# Substitutions in a minibinder against an SH3b domain-containing protein

The target is an SH3b domain-containing protein from Phyllobacteriaceae.

Target sequence: MMNFHINTAAALAVVASTVLAFTGQSHATAFAAWQVAGVPFGDTLNVRKYPSGTSQKQAAYPNGTILQMTGKCTGGLNLLEIAGQPHWKQKQAIRYQWCQVWHDPAQNGGFVSGWVYGKYLTPY

Starting binder: NAPPLNVPESQALFRELFRMLQRERELNERYSPSGGSDESVRRQLIALKQELADLAAANPGASETFNEFVDYHIKLIEVQLAQ

Predicted structure:
Amino acid sequence: MMNFHINTAAALAVVASTVLAFTGQSHATAFAAWQVAGVPFGDTLNVRKYPSGTSQKQAAYPNGTILQMTGKCTGGLNLLEIAGQPHWKQKQAIRYQWCQVWHDPAQNGGFVSGWVYGKYLTPY
Amino acid sequence: NAPPLNVPESQALFRELFRMLQRERELNERYSPSGGSDESVRRQLIALKQELADLAAANPGASETFNEFVDYHIKLIEVQLAQ
Repeated sequence: MMNFHINTAAALAVVASTVLAFTGQSHATAFAAWQVAGVPFGDTLNVRKYPSGTSQKQAAYPNGTILQMTGKCTGGLNLLEIAGQPHWKQKQAIRYQWCQVWHDPAQNGGFVSGWVYGKYLTPY
Repeated sequence: NAPPLNVPESQALFRELFRMLQRERELNERYSPSGGSDESVRRQLIALKQELADLAAANPGASETFNEFVDYHIKLIEVQLAQ
């Protein structure tokens, strides 16, 4: 499931680590949680106020971070409509779209919405 | 300073929501649509759908984005149960 920022940042980091221990999962059923992936080594995925590479950066997250999709992406894409498709099709569908996510940039349990480029998201 | 970010939803609200979403994922990984082998999992998914609806109902001041997100997860559970 999600990278939780419910409590202090240390607890949420532990949750993210335990999620990575799940191997060999069928991903046809992992519809809402998506993972940052494919960002160059040592780099991060920006979360932005608007779905644009020039809009204000709210935060940035490394590969492996779990983000909850709100279900909205650009291009009229509704993630609910593709949720039953194989993960590779879902990933292809959002590749050139911006997708809205919840994240906790202040790491205080207060979540805000923002936009990430879909190329760097994979179904979790 | 730059314009403020979106107004955060309450910490307690998201803590409870993400607990439910973690449970949703765990149940989805156990769910078998081809068999009646785990009616307990199916029943728990139905109950979780109701918990999500109750959470939204208990928080009438929550944002439109929050309410759409909860509805999205309710519908994801419905899709799972229909498989």

All structures and binding effects here are computed, and would need experiments to confirm them.

## 1. S10R

Problem: What does S10R, in the binder's first helix, do?

Solution: Predicted affinity rises sharply, and this becomes the best design so far. Serine only grazes target G109, whereas arginine lies against it and hydrogen-bonds to the backbones of target N108 and G109. Its reach probably suits this loop. The pose also shifts: binder P8 loses its contacts, while binder N28 gains a hydrogen bond to the target's A30 backbone.

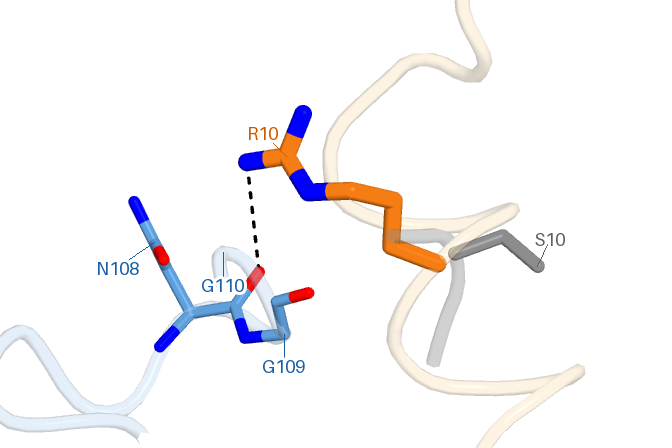
S10R beside target N108 and G109, with the old side chain gray, the new one orange and target residues blue. Each close-up shows one of several predicted models, with close polar atoms joined by dashes; the discussion ignores those that don't recur across predictions.

## 2. L21H

Problem: How does the polar substitution L21H fare in the same helix?

Solution: Predicted binding is greatly reduced, so L21 stays. Leucine sits lightly against target A32 and Q68, while histidine contacts target A33 and hydrogen-bonds to Q68. Partly burying a polar ring may cost more than that bond repays.

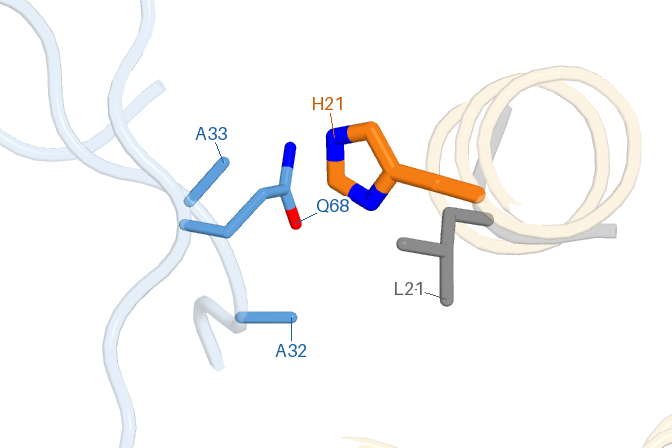
L21H near target A32, A33 and Q68.

## 3. F14Y/F69M

Problem: What follows when F14Y/F69M changes the first and third helices together?

Solution: The modelled interface improves, and both substitutions carry forward. Binder position 14 keeps target G109 and F111 but loses W102. Binder position 69 keeps target Q68 and W102 and adds F111. Flexible methionine may fit these aromatic rings better, though the pair cannot separate the two contributions.

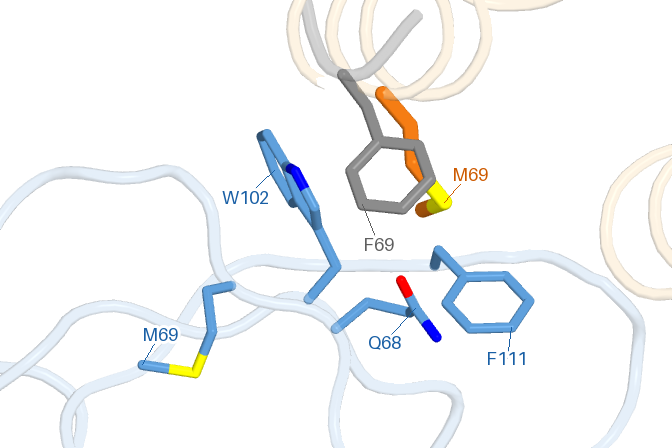
F69M with target Q68, W102 and F111.

## 4. Y14V/T65V

Problem: What happens with a valine in each of those helices, Y14V/T65V?

Solution: Predicted binding is essentially unchanged, and neither is kept. Binder V14 still meets target G109 and F111, and binder V65, similar in shape to threonine, still meets target W102 and F111.

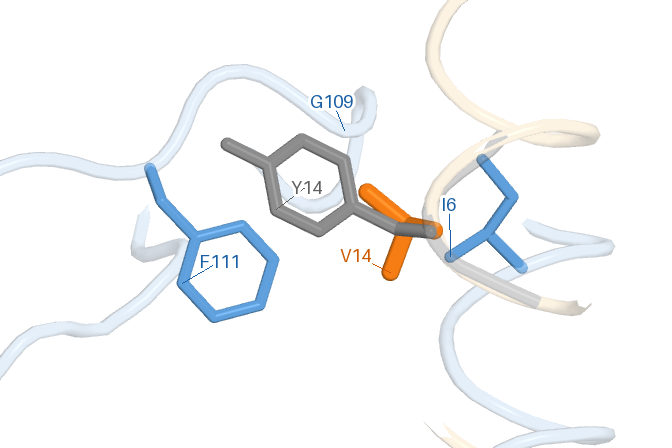
Y14V beside target G109 and F111.

## 5. E24Q/T65P

Problem: E24Q/T65P removes a charge from the first helix and puts proline in the third. What results?

Solution: Predicted affinity holds about level, so the pair is set aside. Binder position 24 trades contact with target A32 for a hydrogen bond to the A30 backbone. Proline, which often disturbs helices, preserves the contacts with target W102 and F111.

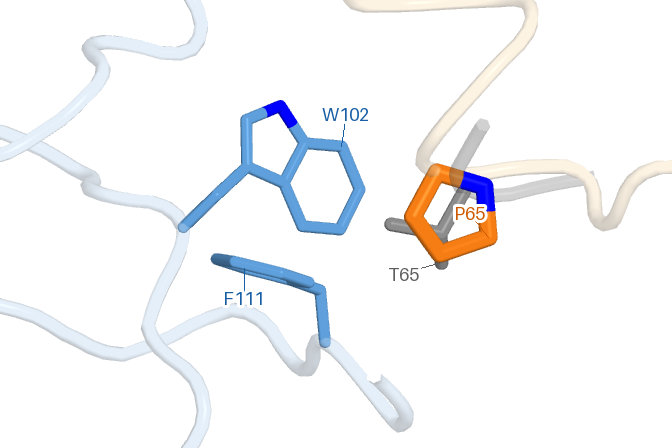
T65P beside target W102 and F111.

## 6. Y14R/Y72D

Problem: What if Y14R/Y72D replaces two tyrosines with charged residues?

Solution: The predicted effect is strongly negative, and both tyrosines stay. Binder Y14 rests on target G109 and F111, and Y72, in the third helix, covers target T70, G71 and L80. The variant cannot be placed reliably, so its contacts are unknown. Putting charges on largely nonpolar surfaces is a plausible cause.

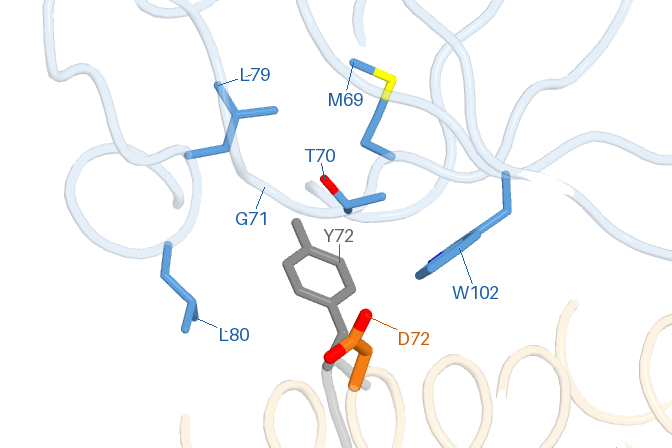
Y72D with target T70, G71 and L80.

## 7. E24I/M69F

Problem: How does E24I/M69F, which restores the starting phenylalanine, compare?

Solution: The modelled interaction gets weaker, so binder E24 and M69 remain. Isoleucine scarcely reaches target A32, which glutamate contacts, while phenylalanine meets the same target residues as methionine: Q68, W102 and F111. Either the looser contact or the rigid ring could be responsible.

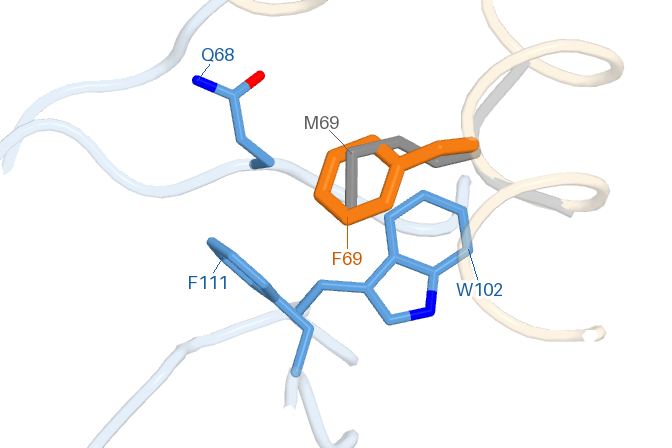
M69F among target Q68, W102 and F111.

## 8. N28D

Problem: What does N28D, an amide-to-acid substitution in the first helix, bring?

Solution: Predicted affinity falls, and N28 is retained. The hydrogen bond to the target's A30 backbone disappears, leaving aspartate just brushing target H27, T29 and A30. Binder V79 also loses target A83. A negative charge may be unwelcome near this loop's backbone carbonyls.

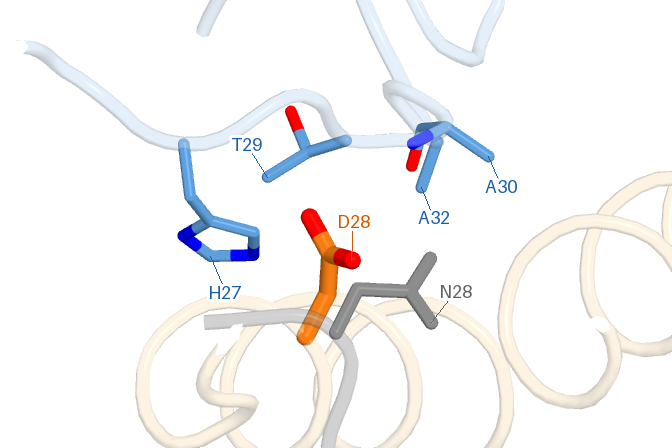
N28D near target H27, T29 and A30.

## 9. F18W/E29S

Problem: F18W/E29S enlarges one first-helix side chain and shrinks another. What is the effect?

Solution: The predicted effect is roughly neutral, and neither is adopted. Tryptophan keeps target Q68 and F111 and adds L12, while binder Q11 loses its packing against target N108. Binder position 29 only skims the target either way.

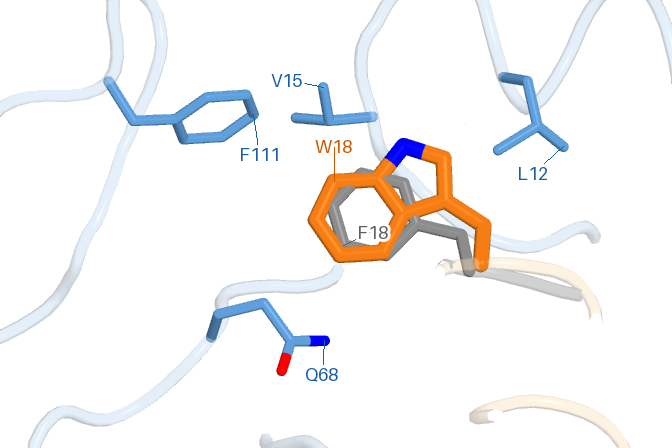
F18W with target L12, Q68 and F111.

## 10. Y72S

Problem: What happens with Y72S alone?

Solution: The modelled interface deteriorates severely, so Y72 stays. Serine gives up target T70, G71 and L80 and touches W102 in a shifted pose, where binder N28 loses its hydrogen bond. The broad tyrosine ring appears to hold the third helix in place.

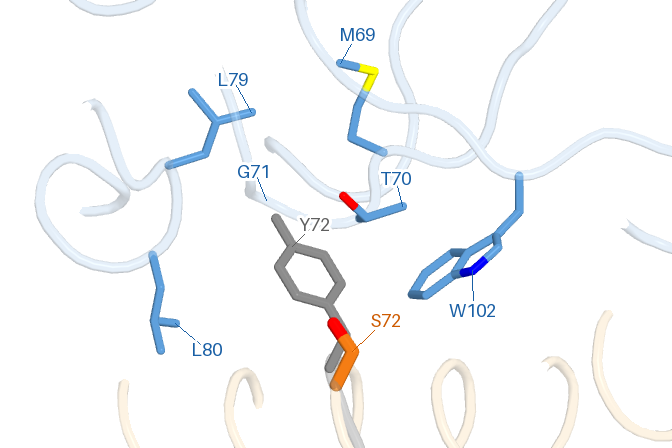
Y72S with target T70, G71, L80 and W102.

## 11. F18H

Problem: How does the smaller, more polar ring of F18H fare?

Solution: Predicted binding is about the same, and F18 remains. Histidine keeps no consistent hold on target Q68 or F111, suggesting that phenylalanine's contacts there contribute little.

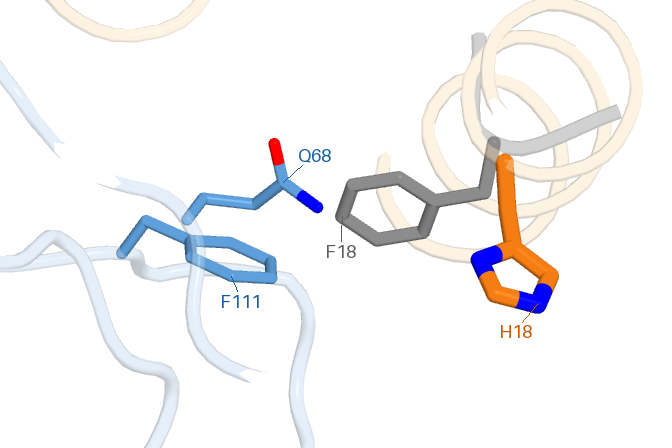
F18H near target Q68 and F111.

## 12. R10K

Problem: What comes of exchanging one positive residue for another in R10K?

Solution: Predicted affinity hardly moves, and R10 is kept. Lysine lies against target G109 without arginine's hydrogen bond to the N108 backbone. Length or positive charge may therefore matter more than that bond.

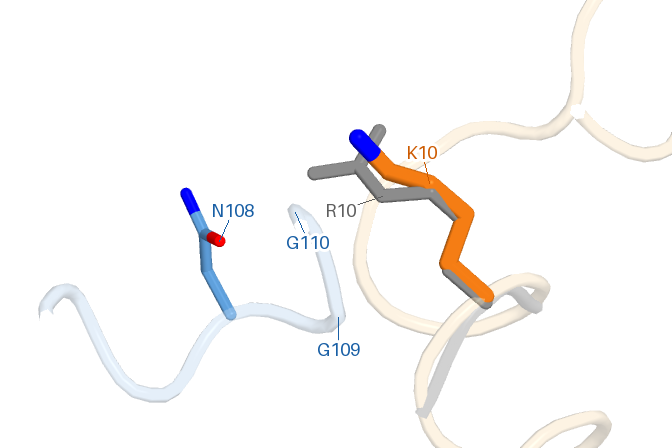
R10K beside target N108 and G109.

## 13. Q11N/N28G

Problem: What if Q11N/N28G trims both ends of the first helix's contact face?

Solution: The modelled interaction is about as strong as before, and neither carries forward. Binder position 11 still touches target N108, moving its backbone hydrogen bond from target Q107 to G109. Glycine loses the bond to target A30, which suggests that N28D suffers mainly from its charge, unless Q11N compensates here.

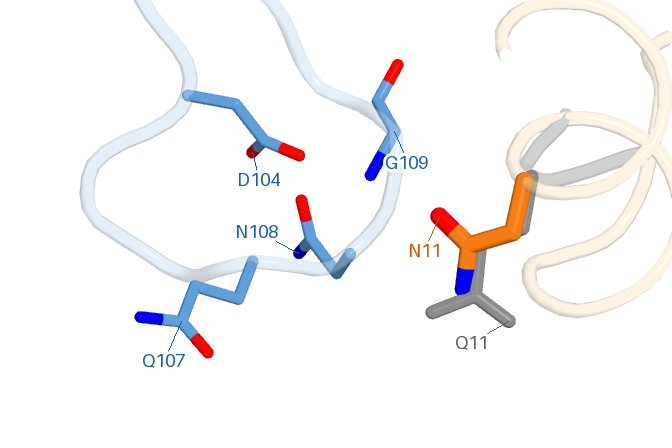
Q11N with target Q107, N108 and G109.

## 14. Y14V

Problem: What does Y14V do on its own?

Solution: Predicted binding is effectively unchanged, so Y14 stays. Valine reaches target G109 and F111 just as tyrosine does, so an aromatic ring seems unnecessary here.

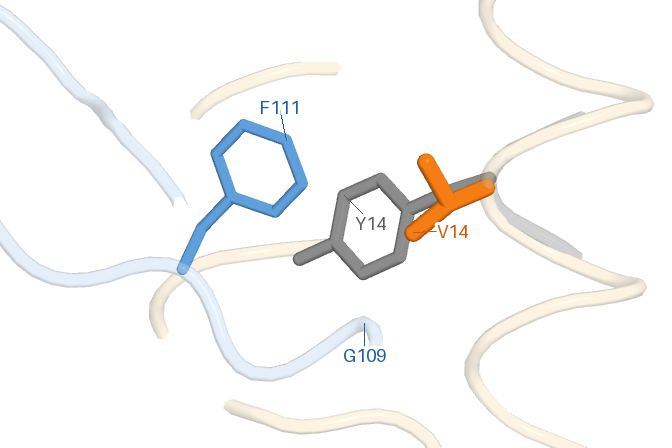
Y14V against target G109 and F111.

## 15. F18L/H73F

Problem: F18L/H73F takes a phenylalanine from the first helix and adds one to the third. What follows?

Solution: Predicted affinity falls steeply, and the pair is dropped. Leucine loses target Q68 and F111. Binder F73 still touches target A32 but cannot make histidine's hydrogen bond to target Q68. Since F18H sheds its contacts harmlessly, H73F is the likelier cause, although no variant isolates it.

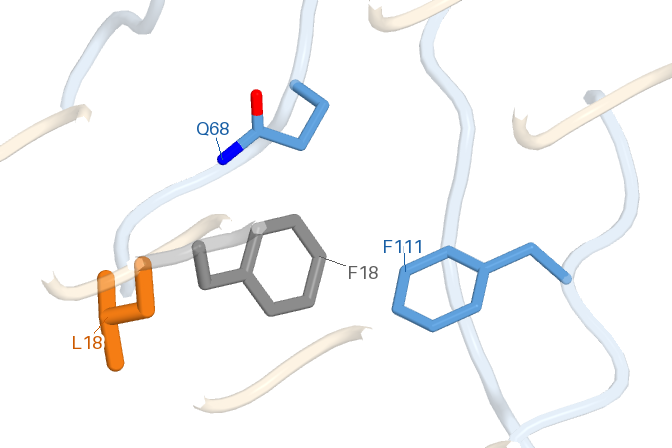
F18L near target Q68 and F111.

## 16. F18Y

Problem: What does the added hydroxyl of F18Y change?

Solution: The predicted effect is negligible, and F18 is retained. Both rings rest on target Q68 and F111, and the hydroxyl finds no new partner on the target.

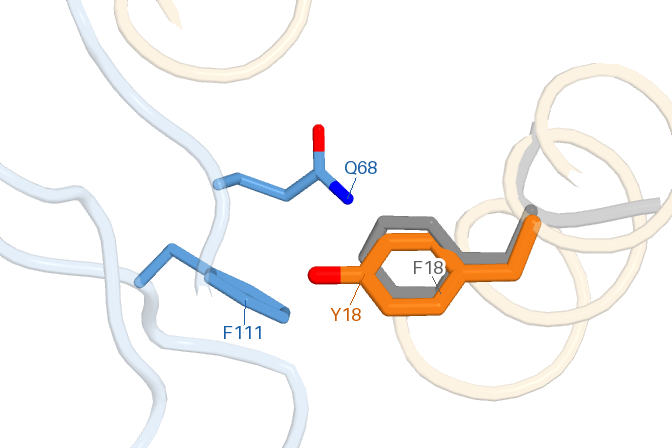
F18Y beside target Q68 and F111.

## What the predictions favor

The best design overall is S10R/F14Y/F69M, with a confidently modelled interface and much better predicted binding than the start.

Final binder: NAPPLNVPERQALYRELFRMLQRERELNERYSPSGGSDESVRRQLIALKQELADLAAANPGASETFNEMVDYHIKLIEVQLAQ

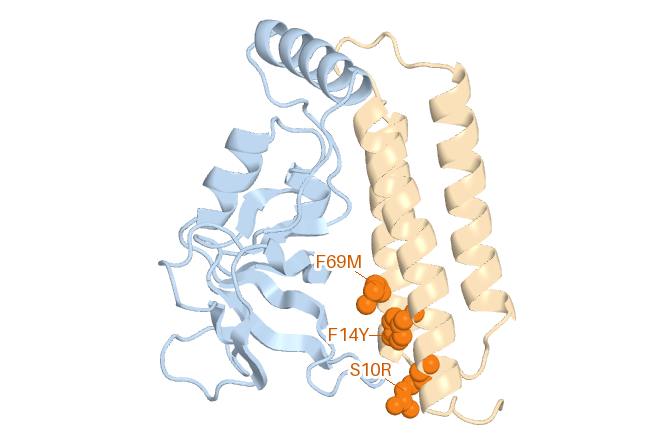
The whole final complex, with the target pale blue, the binder pale orange and the S10R/F14Y/F69M side chains as orange spheres.

On the binder's first helix, the predictions favor a long, positive side chain at position 10, against the target loop around G109. On the third, they favor tyrosine at 72 over target T70, G71 and L80. Paired substitutions also point, less firmly, to binder M69 against target W102 and F111, and to binder H73 hydrogen-bonding with target Q68.

Other binder positions are more forgiving: 14 accepts tyrosine or valine, and 18 accepts several aromatic rings. For predicted affinity, avoid histidine in place of L21, aspartate at 28 and a small polar residue at 72.